# Reading a nanobody interface against a HigA antidote protein

Our target was a HigA family addiction module antidote protein from Pelagicoccus, possibly a single domain of it: MGTICPGEILKEDYLDPLKISQNALGRALGVSPRAINEIVHGRRSITAQMSVRLGAYFRQSPRFWLNIQTECDIREALRSEKKLTAHIRPIGSVAEDPSGYGR

Our starting binder was a nanobody: QVQLVESGGGLVQAGGSLRLSCAASGFTGKILYMHWYRQAPGKEREWVAAISGSSGSTHYADSVKGRFTISRDNAKNTVYLQMNSLKPEDTAVYYCNVQVVTAERGIDDYWGQGTQVTVSS

The predicted pose of the binder on its target:
């Protein structure tokens, strides 16, 4: 199954069940309906400021939407991990295997 | 009339596991989302995990990814948090939160009393 991104969550889990239009959400958040539309369709990322706005409106953690956005972004990048990292060599160390960073 | 009852907390050694439950009863609306939050002494409440009432999609804070699993039994209106590889930093009161869609297309927000989790080193 593909990456679950915040636009899909916003539309399917919030807007549709609550019968809130994108225009109404834009008015409630004080942002353009175009920004909401672009987020819903995955053309615009949720920023920290937008995450705080959405959290306040839906009575959630201010981190909730940004966390979902970050997970979506990392999963998408990992789809082409071999291509992205093909030319990158881990930094060398006398005392440590580079694969062990973060131990 | 609405009740959320958490259970499953306790004292556990680092590296151990606990399973929290939150049984929901007494509401008439459709569950939108169920969350787990936690609060350590002297700190702000922190979001931990969430599960969608409709799609079952799960979401986790970075600090618990790979160690905690949220799940739900729809027949019993119960949400679970399986906590593995517990660390002293996980010590907190864990709260269940349920968001319910109202007939007026608003959100009602319900909280449990909390259950203490203490992880000793």
């Amino acid at each position: 199954m593909g990456t679950i991104c915040p636009g899909e969550i916003l539309k399917e889990d919030y807007l549709d069940p609550l019968k809130i239009s994108q225009n109404a959400l834009g008015r409630a958040l004080g942002v353009s309906p175009r920004a909401i539309n672009e987020i819903v369709h995955g053309r615009r990322s949720i920023t920290a400021q937008m995450s705080v706005r959405l959290g306040a409106y839906f009575r959630q953690s201010p981190r909730f939407w940004l966390n979902i956005q970050t997970e979506c972004d990392i999963r998408e990048a990992l789809r082409s991990e071999k291509k992205l990292t093909a030319h990158i060599r881990p930094i060398g160390s006398v005392a440590e295997d580079p694969s062990g960073y973060g131990r | 009339q609405v009740q959320l009852v958490e259970s499953g907390g306790g004292l556990v050694q680092a590296g151990g596991s606990l399973r929290l439950s939150c049984a929901a009863s007494g509401f008439t609306g459709k569950i939108l989302y169920m969350h787990w939050y936690r609060q350590a002494p002297g700190k702000e409440r922190e979001w931990v995990a969430a599960i969608s009432g409709s799609s079952g999609s799960t979401h986790y804070a970075d600090s618990v990814k790979g160690r905690f699993t949220i799940s739900r039994d729809n027949a019993k209106n119960t949400v679970y948090l399986q906590m593995n590889s517990l660390k002293p930093e996980d010590t907190a009161v864990y709260y269940c939160n349920v968001q319910v869609v109202t007939a007026e297309r608003g959100i009602d927000d319900y909280w449990g009393q909390g259950t203490q989790v203490t992880v000793s080193s």

The site ran across the target's helical residues Ile9, Asp13, Tyr14, Pro17, Leu18, Phe58, Phe64, Asn67, Ile68 and Glu71, with loops contributing Lys19 and Arg59 to Ser61. The nanobody approached it with all three binding loops, CDR1 to CDR3, and part of its framework. Residues are numbered sequentially along each chain, not by an antibody scheme.

Every structure and outcome here was computed from models of the interface, and none was measured. Each mutant carried substitutions in the binder and was compared with the parent sequence, meaning the best design up to that point.

## 1. Y33P, S57N, D108Y

There was reason to expect that Y33P, S57N and D108Y together weakened binding. In CDR1, Tyr33 had hydrogen-bonded to target Asp13 and rested against target Tyr14 and Phe64, whereas binder Ser57 and Asp108 only grazed the site. The mutant could not be placed reliably. Losing the ring was a plausible cause, though not an isolated one.

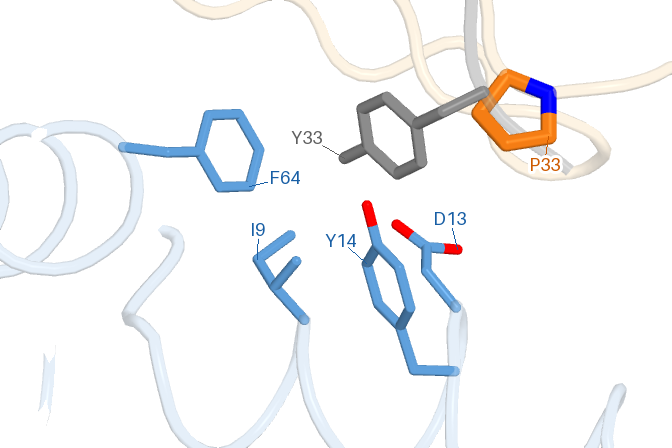
Y33P laid onto the parent's pose near target Asp13, Tyr14 and Phe64, with the old side chain gray, the new one orange and target residues blue. Each close-up shows one of several predicted models, with close polar atoms joined by dashes; some don't hold up in repeat predictions, and the text doesn't count them.

## 2. A50I, Q99L, R105I

A50I, Q99L and R105I amounted to a probable impairment, with no dependable binding geometry. Binder Ala50 had sat against target Phe64, and binder Arg105 against target Leu18 and Lys19. Gln99, in CDR3, had hydrogen-bonded to the backbone of target Phe58 and Arg59. Leucine's side chain cannot make those bonds, and isoleucine at 50 may have been too bulky.

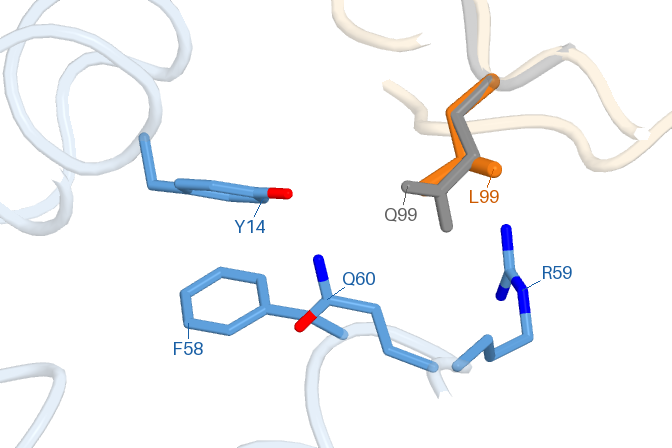
Q99L laid onto the parent's pose, beside target Tyr14, Phe58, Arg59 and Gln60.

## 3. R105Q

We come to a single substitution, R105Q, for which the predicted outcome was essentially no change. Glutamine in CDR3 kept the contact with target Lys19 and gave up the one with target Leu18. Arginine's charge and reach apparently contributed little here.

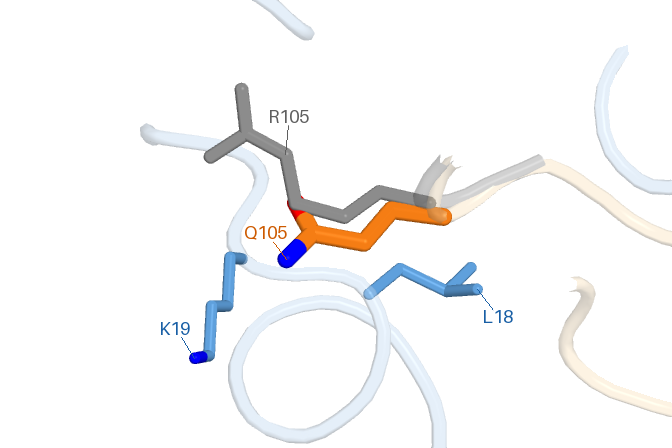
R105Q beside target Leu18 and Lys19.

## 4. Y33W, S57T, V101M

Y33W, S57T and V101M were expected to make binding weaker, and the mutant's position was uncertain. Tryptophan kept an aromatic ring at 33, but a larger one without the hydroxyl. Methionine lengthened the CDR3 side chain that met target Leu18, while threonine altered a marginal CDR2 contact. Crowding at either 33 or 101 was conceivable.

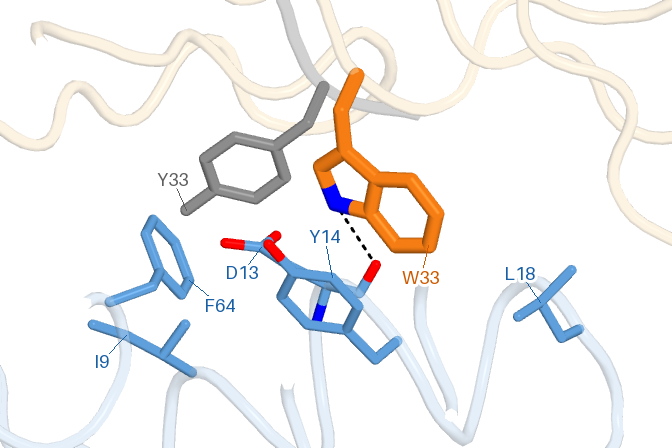
Y33W among target Ile9, Asp13, Tyr14, Leu18 and Phe64.

## 5. S52R, H59M, I107A

For S52R, H59M and I107A, the verdict was a probable impairment. In CDR2, Ser52 had hydrogen-bonded to target Asp13, and His59 had covered target Ile9, Phe64 and Ile68. In CDR3, Ile107 had lain against target Leu18 and Phe58, which alanine is probably too short to cover. Without a trustworthy model of the complex, the blame could not be divided.

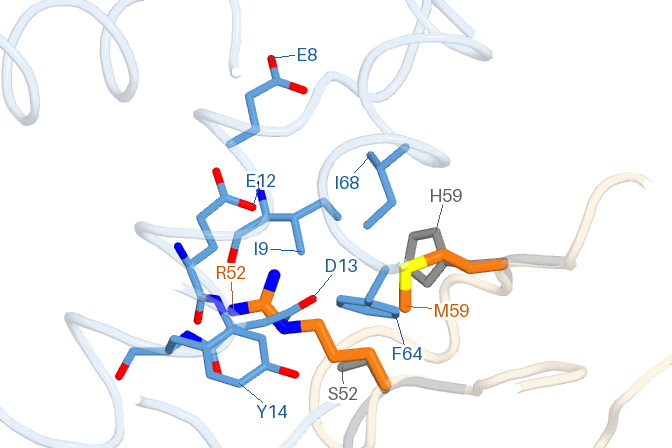
H59M and S52R laid onto the parent's pose, near target Ile9, Asp13, Phe64 and Ile68.

## 6. Y33K

The next substitution was Y33K, and the computed outcome was a decline, with no clear placement on the target. In principle, lysine could pair with target Asp13. But a flexible, charged chain offers no flat face to target Tyr14 and Phe64. Because this substitution stood alone, it suggested that the tyrosine ring mattered more than a possible salt bridge.

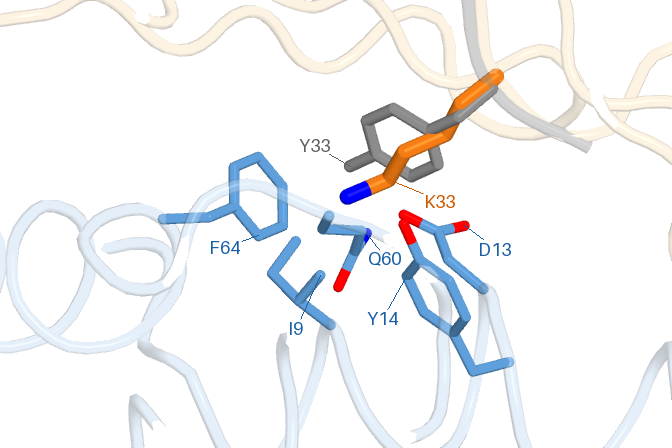
Y33K laid onto the parent's pose, near target Asp13, Tyr14 and Phe64.

## 7. R105W

There was reason to expect that R105W left binding neither stronger nor weaker. Tryptophan touched target Leu18 and Lys19, just as arginine had. With charged, polar and aromatic side chains faring alike, this position seemed indifferent to their chemistry.

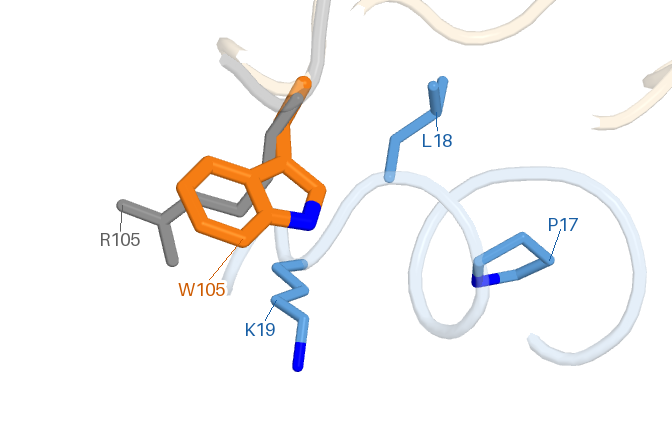
R105W beside target Pro17, Leu18 and Lys19.

## 8. D109N

D109N was a probable improvement, and a large one, so this mutant became the parent sequence. In CDR3, Asp109 had only brushed target Arg59, whereas asparagine hydrogen-bonded to its backbone. Binder Gln99 also gained hydrogen bonds to target Tyr14 and Gln60, and framework Tyr37 settled against target Ser61.

We might have guessed that an acid would suit an arginine, but the new partner was the main chain. An amide can both donate and accept hydrogen bonds, and it is easier to bury than a carboxylate. That may have helped the surrounding network form.

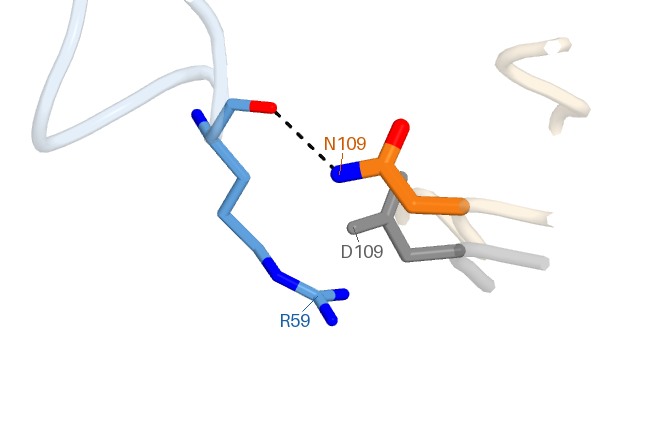
D109N beside target Arg59.

## 9. K30P, R105G, I107R

With K30P, R105G and I107R, the predicted outcome was a steep decline, and no convincing complex emerged. Binder Lys30 had scarcely reached target Pro17, and binder Arg105 had touched target Lys19. I107R put a charge where isoleucine had met the hydrophobic target Leu18 and Phe58, making it the likeliest suspect.

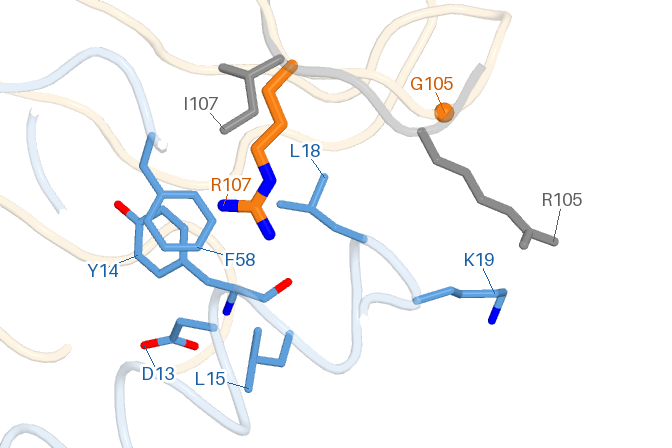
I107R and R105G laid onto the parent's pose, near target Leu18, Lys19 and Phe58.

## 10. Q99N, I107L, N109D

Q99N, I107L and N109D were expected to make binding much weaker, and the binder's orientation was unresolved. Each looked conservative, and leucine kept position 107 hydrophobic. However, N109D undid the earlier gain, and Q99N shortened an amide that had reached target Tyr14, Phe58, Arg59 and Gln60. Together they may have dismantled that polar network.

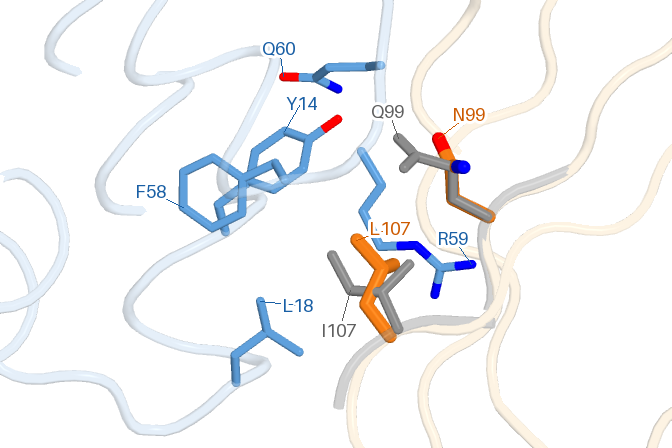
I107L and Q99N laid onto the parent's pose, near target Tyr14, Leu18, Phe58, Arg59 and Gln60.

## 11. Y33W, S55M, N109R

Y33W, S55M and N109R added up to a probable severe impairment, without a reliable binding mode. In this parent, Tyr33 nestled among target Ile9, Asp13, Tyr14 and Phe64, where tryptophan may not have fitted. Binder Ser55 had only skimmed target Asp13. Arginine at 109 replaced the backbone-binding amide with a positive charge near target Arg59, another possible cost.

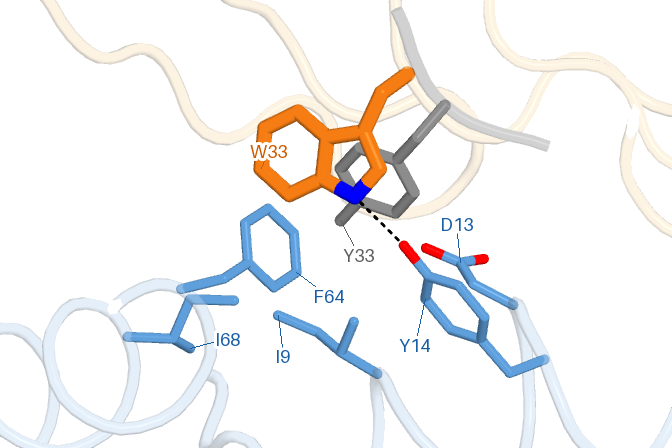
Y33W among target Ile9, Asp13, Tyr14, Phe64 and Ile68.

## 12. S52G, S54K, T102P

For S52G, S54K and T102P, the computed outcome was about the same binding. Both CDR2 serines had hydrogen-bonded to target Asp13. Gly52 now hardly reached it, but Lys54 bonded to it through its backbone. Position 102 made no lasting contact either way. Binder Leu32, Tyr33 and Gln99 lost contacts with target Pro17, Ile9 and Tyr14, respectively, so the contacts did not readily explain the tie. The parent sequence stayed.

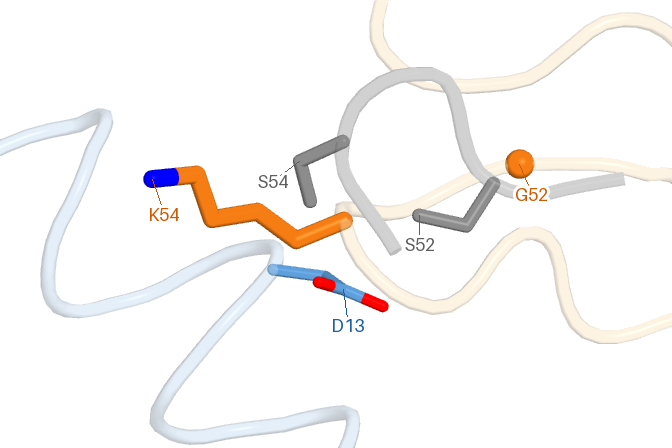
S54K and S52G beside target Asp13.

## 13. Y33W, G56F, N109Y

There was reason to expect that Y33W, G56F and N109Y weakened binding greatly. The mutant had no credible fit to the target. Binder Gly56 had made no regular contact, but phenylalanine could have strained CDR2. The other substitutions enlarged the ring beside target Phe64 and removed the amide bonded to target Arg59. Any of them might have been responsible.

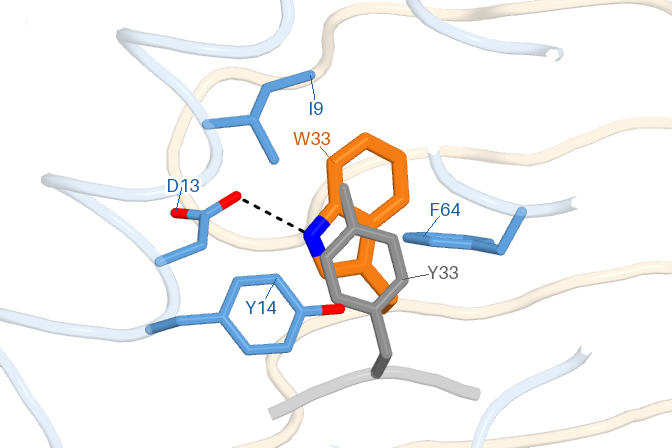
Y33W among target Ile9, Asp13, Tyr14 and Phe64.

## 14. K30P, S54K, E104P

K30P, S54K and E104P were a probable improvement, and all three entered the parent sequence. Pro30 lost a faint contact with target Pro17. Lys54 only grazed target Glu12 and Asp13, while binder Ser55 took up a hydrogen bond to that aspartate.

In CDR3, Pro104 leaned on target Lys19, where glutamate had made no persistent contact. Binder Arg105 shifted from target Lys19 to Ile20 and formed a backbone-to-backbone hydrogen bond with target Leu18. Proline may have stiffened the loop into a useful shape, although no substitution was isolated.

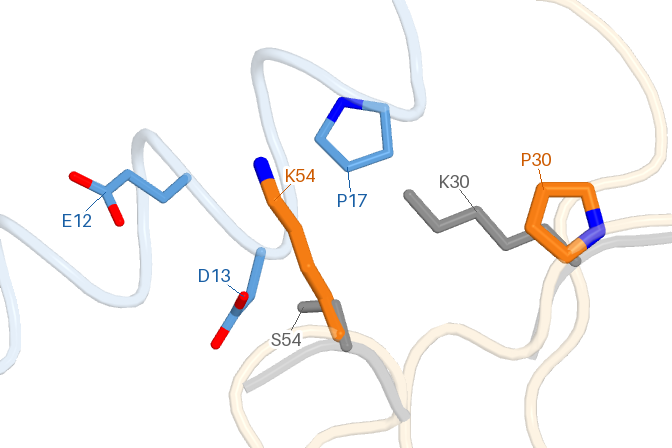
S54K and K30P near target Glu12, Asp13 and Pro17.

## 15. S55T, R105E, I107L

With S55T, R105E and I107L, the predicted outcome was an improvement, and these were carried forward. Binder Thr55 gave up the hydrogen bond to target Asp13 and lightly touched target Ile4. Glu105 kept the backbone bond to target Leu18, lost contact with target Ile20, and removed a positive charge that had sat near target Arg27.

Leu107 rested on target Phe58 instead of Leu18, retaining its backbone bond to target Arg59, while binder Val101 gained target Pro17. Reduced repulsion and better hydrophobic fit were both plausible explanations.

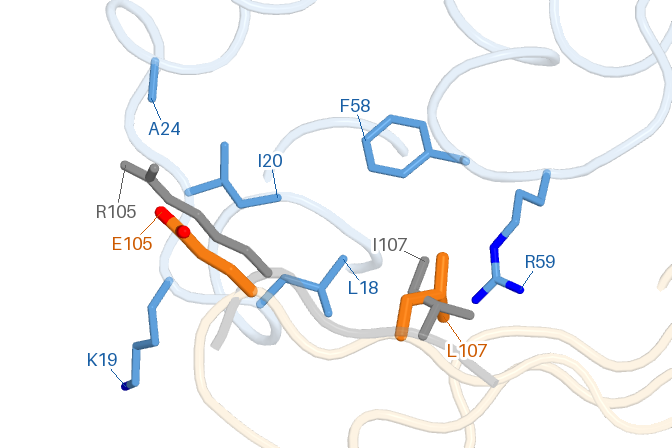
R105E and I107L near target Leu18, Lys19, Ile20, Phe58 and Arg59.

## 16. Y33L, S52K, P104Y

Y33L, S52K and P104Y were expected to make binding far weaker, and the complex could not be modelled with confidence. Leucine kept position 33 hydrophobic but lacked the ring. Lysine replaced the small serine bonded to target Asp13, and tyrosine replaced the rigid proline against target Lys19. Both surface fit and loop shape may have suffered.

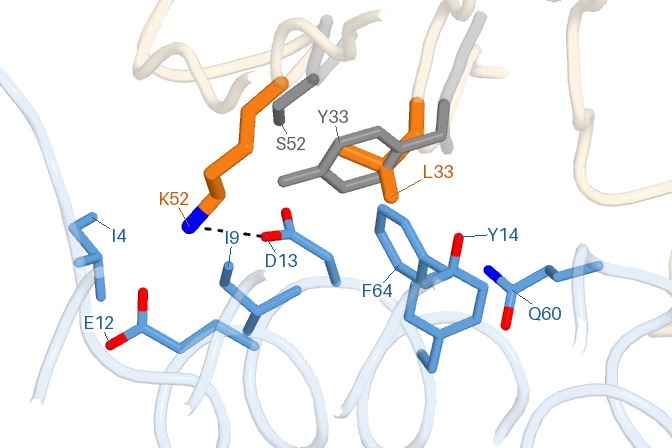
Y33L and S52K laid onto the parent's pose, near target Ile9, Asp13, Tyr14 and Phe64.

## 17. E105G

E105G was a probable wash, and the parent sequence stayed. Glycine preserved the backbone hydrogen bond to target Leu18, which needs no side chain. So if R105E had helped earlier, it probably did so by removing arginine rather than by adding a negative charge.

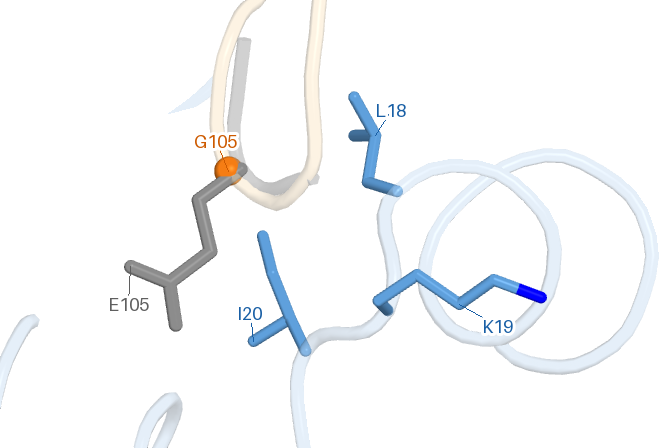
E105G beside target Leu18, Lys19 and Ile20.

## What this target wants

The best design was mutant 15, carrying K30P, S54K, S55T, E104P, R105E, I107L and D109N: QVQLVESGGGLVQAGGSLRLSCAASGFTGPILYMHWYRQAPGKEREWVAAISGKTGSTHYADSVKGRFTISRDNAKNTVYLQMNSLKPEDTAVYYCNVQVVTAPEGLDNYWGQGTQVTVSS

Its predicted binding was far better than at the start, although the modelled interface was only moderately confident.

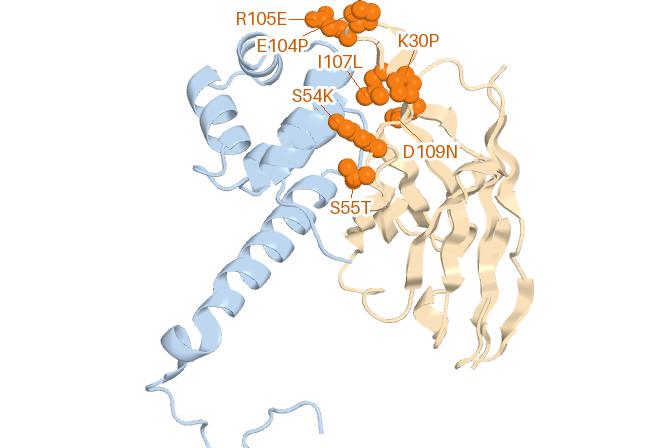
The final complex, with the target pale blue, the binder pale orange and side chains that differ from the start as orange spheres.

The predictions favored tyrosine at binder position 33, against target Ile9, Asp13, Tyr14 and Phe64. Every mutant replacing it fared worse, though only lysine was tested alone. They also favored neutral amides at binder 99 and 109, bonding to the target's Phe58 to Gln60 stretch, with D109N the one isolated gain.

In CDR3, the favored design had hydrophobic Val101 against target Pro17 and Leu18, Leu107 against target Phe58, and Pro104 against target Lys19. Position 105 worked through its backbone and tolerated varied side chains. In CDR2, a small residue at 52 appeared to suit target Asp13. Framework Tyr37, Trp47 and Lys65 met target Ser61, Phe64 and Glu71, respectively, but were never varied.

The predictions argued against losing the tyrosine at 33 or the amide at 109. More tentatively, since these came only in combinations, they disfavored replacing Gln99, a long basic residue at 52, and a tiny or charged one at 107.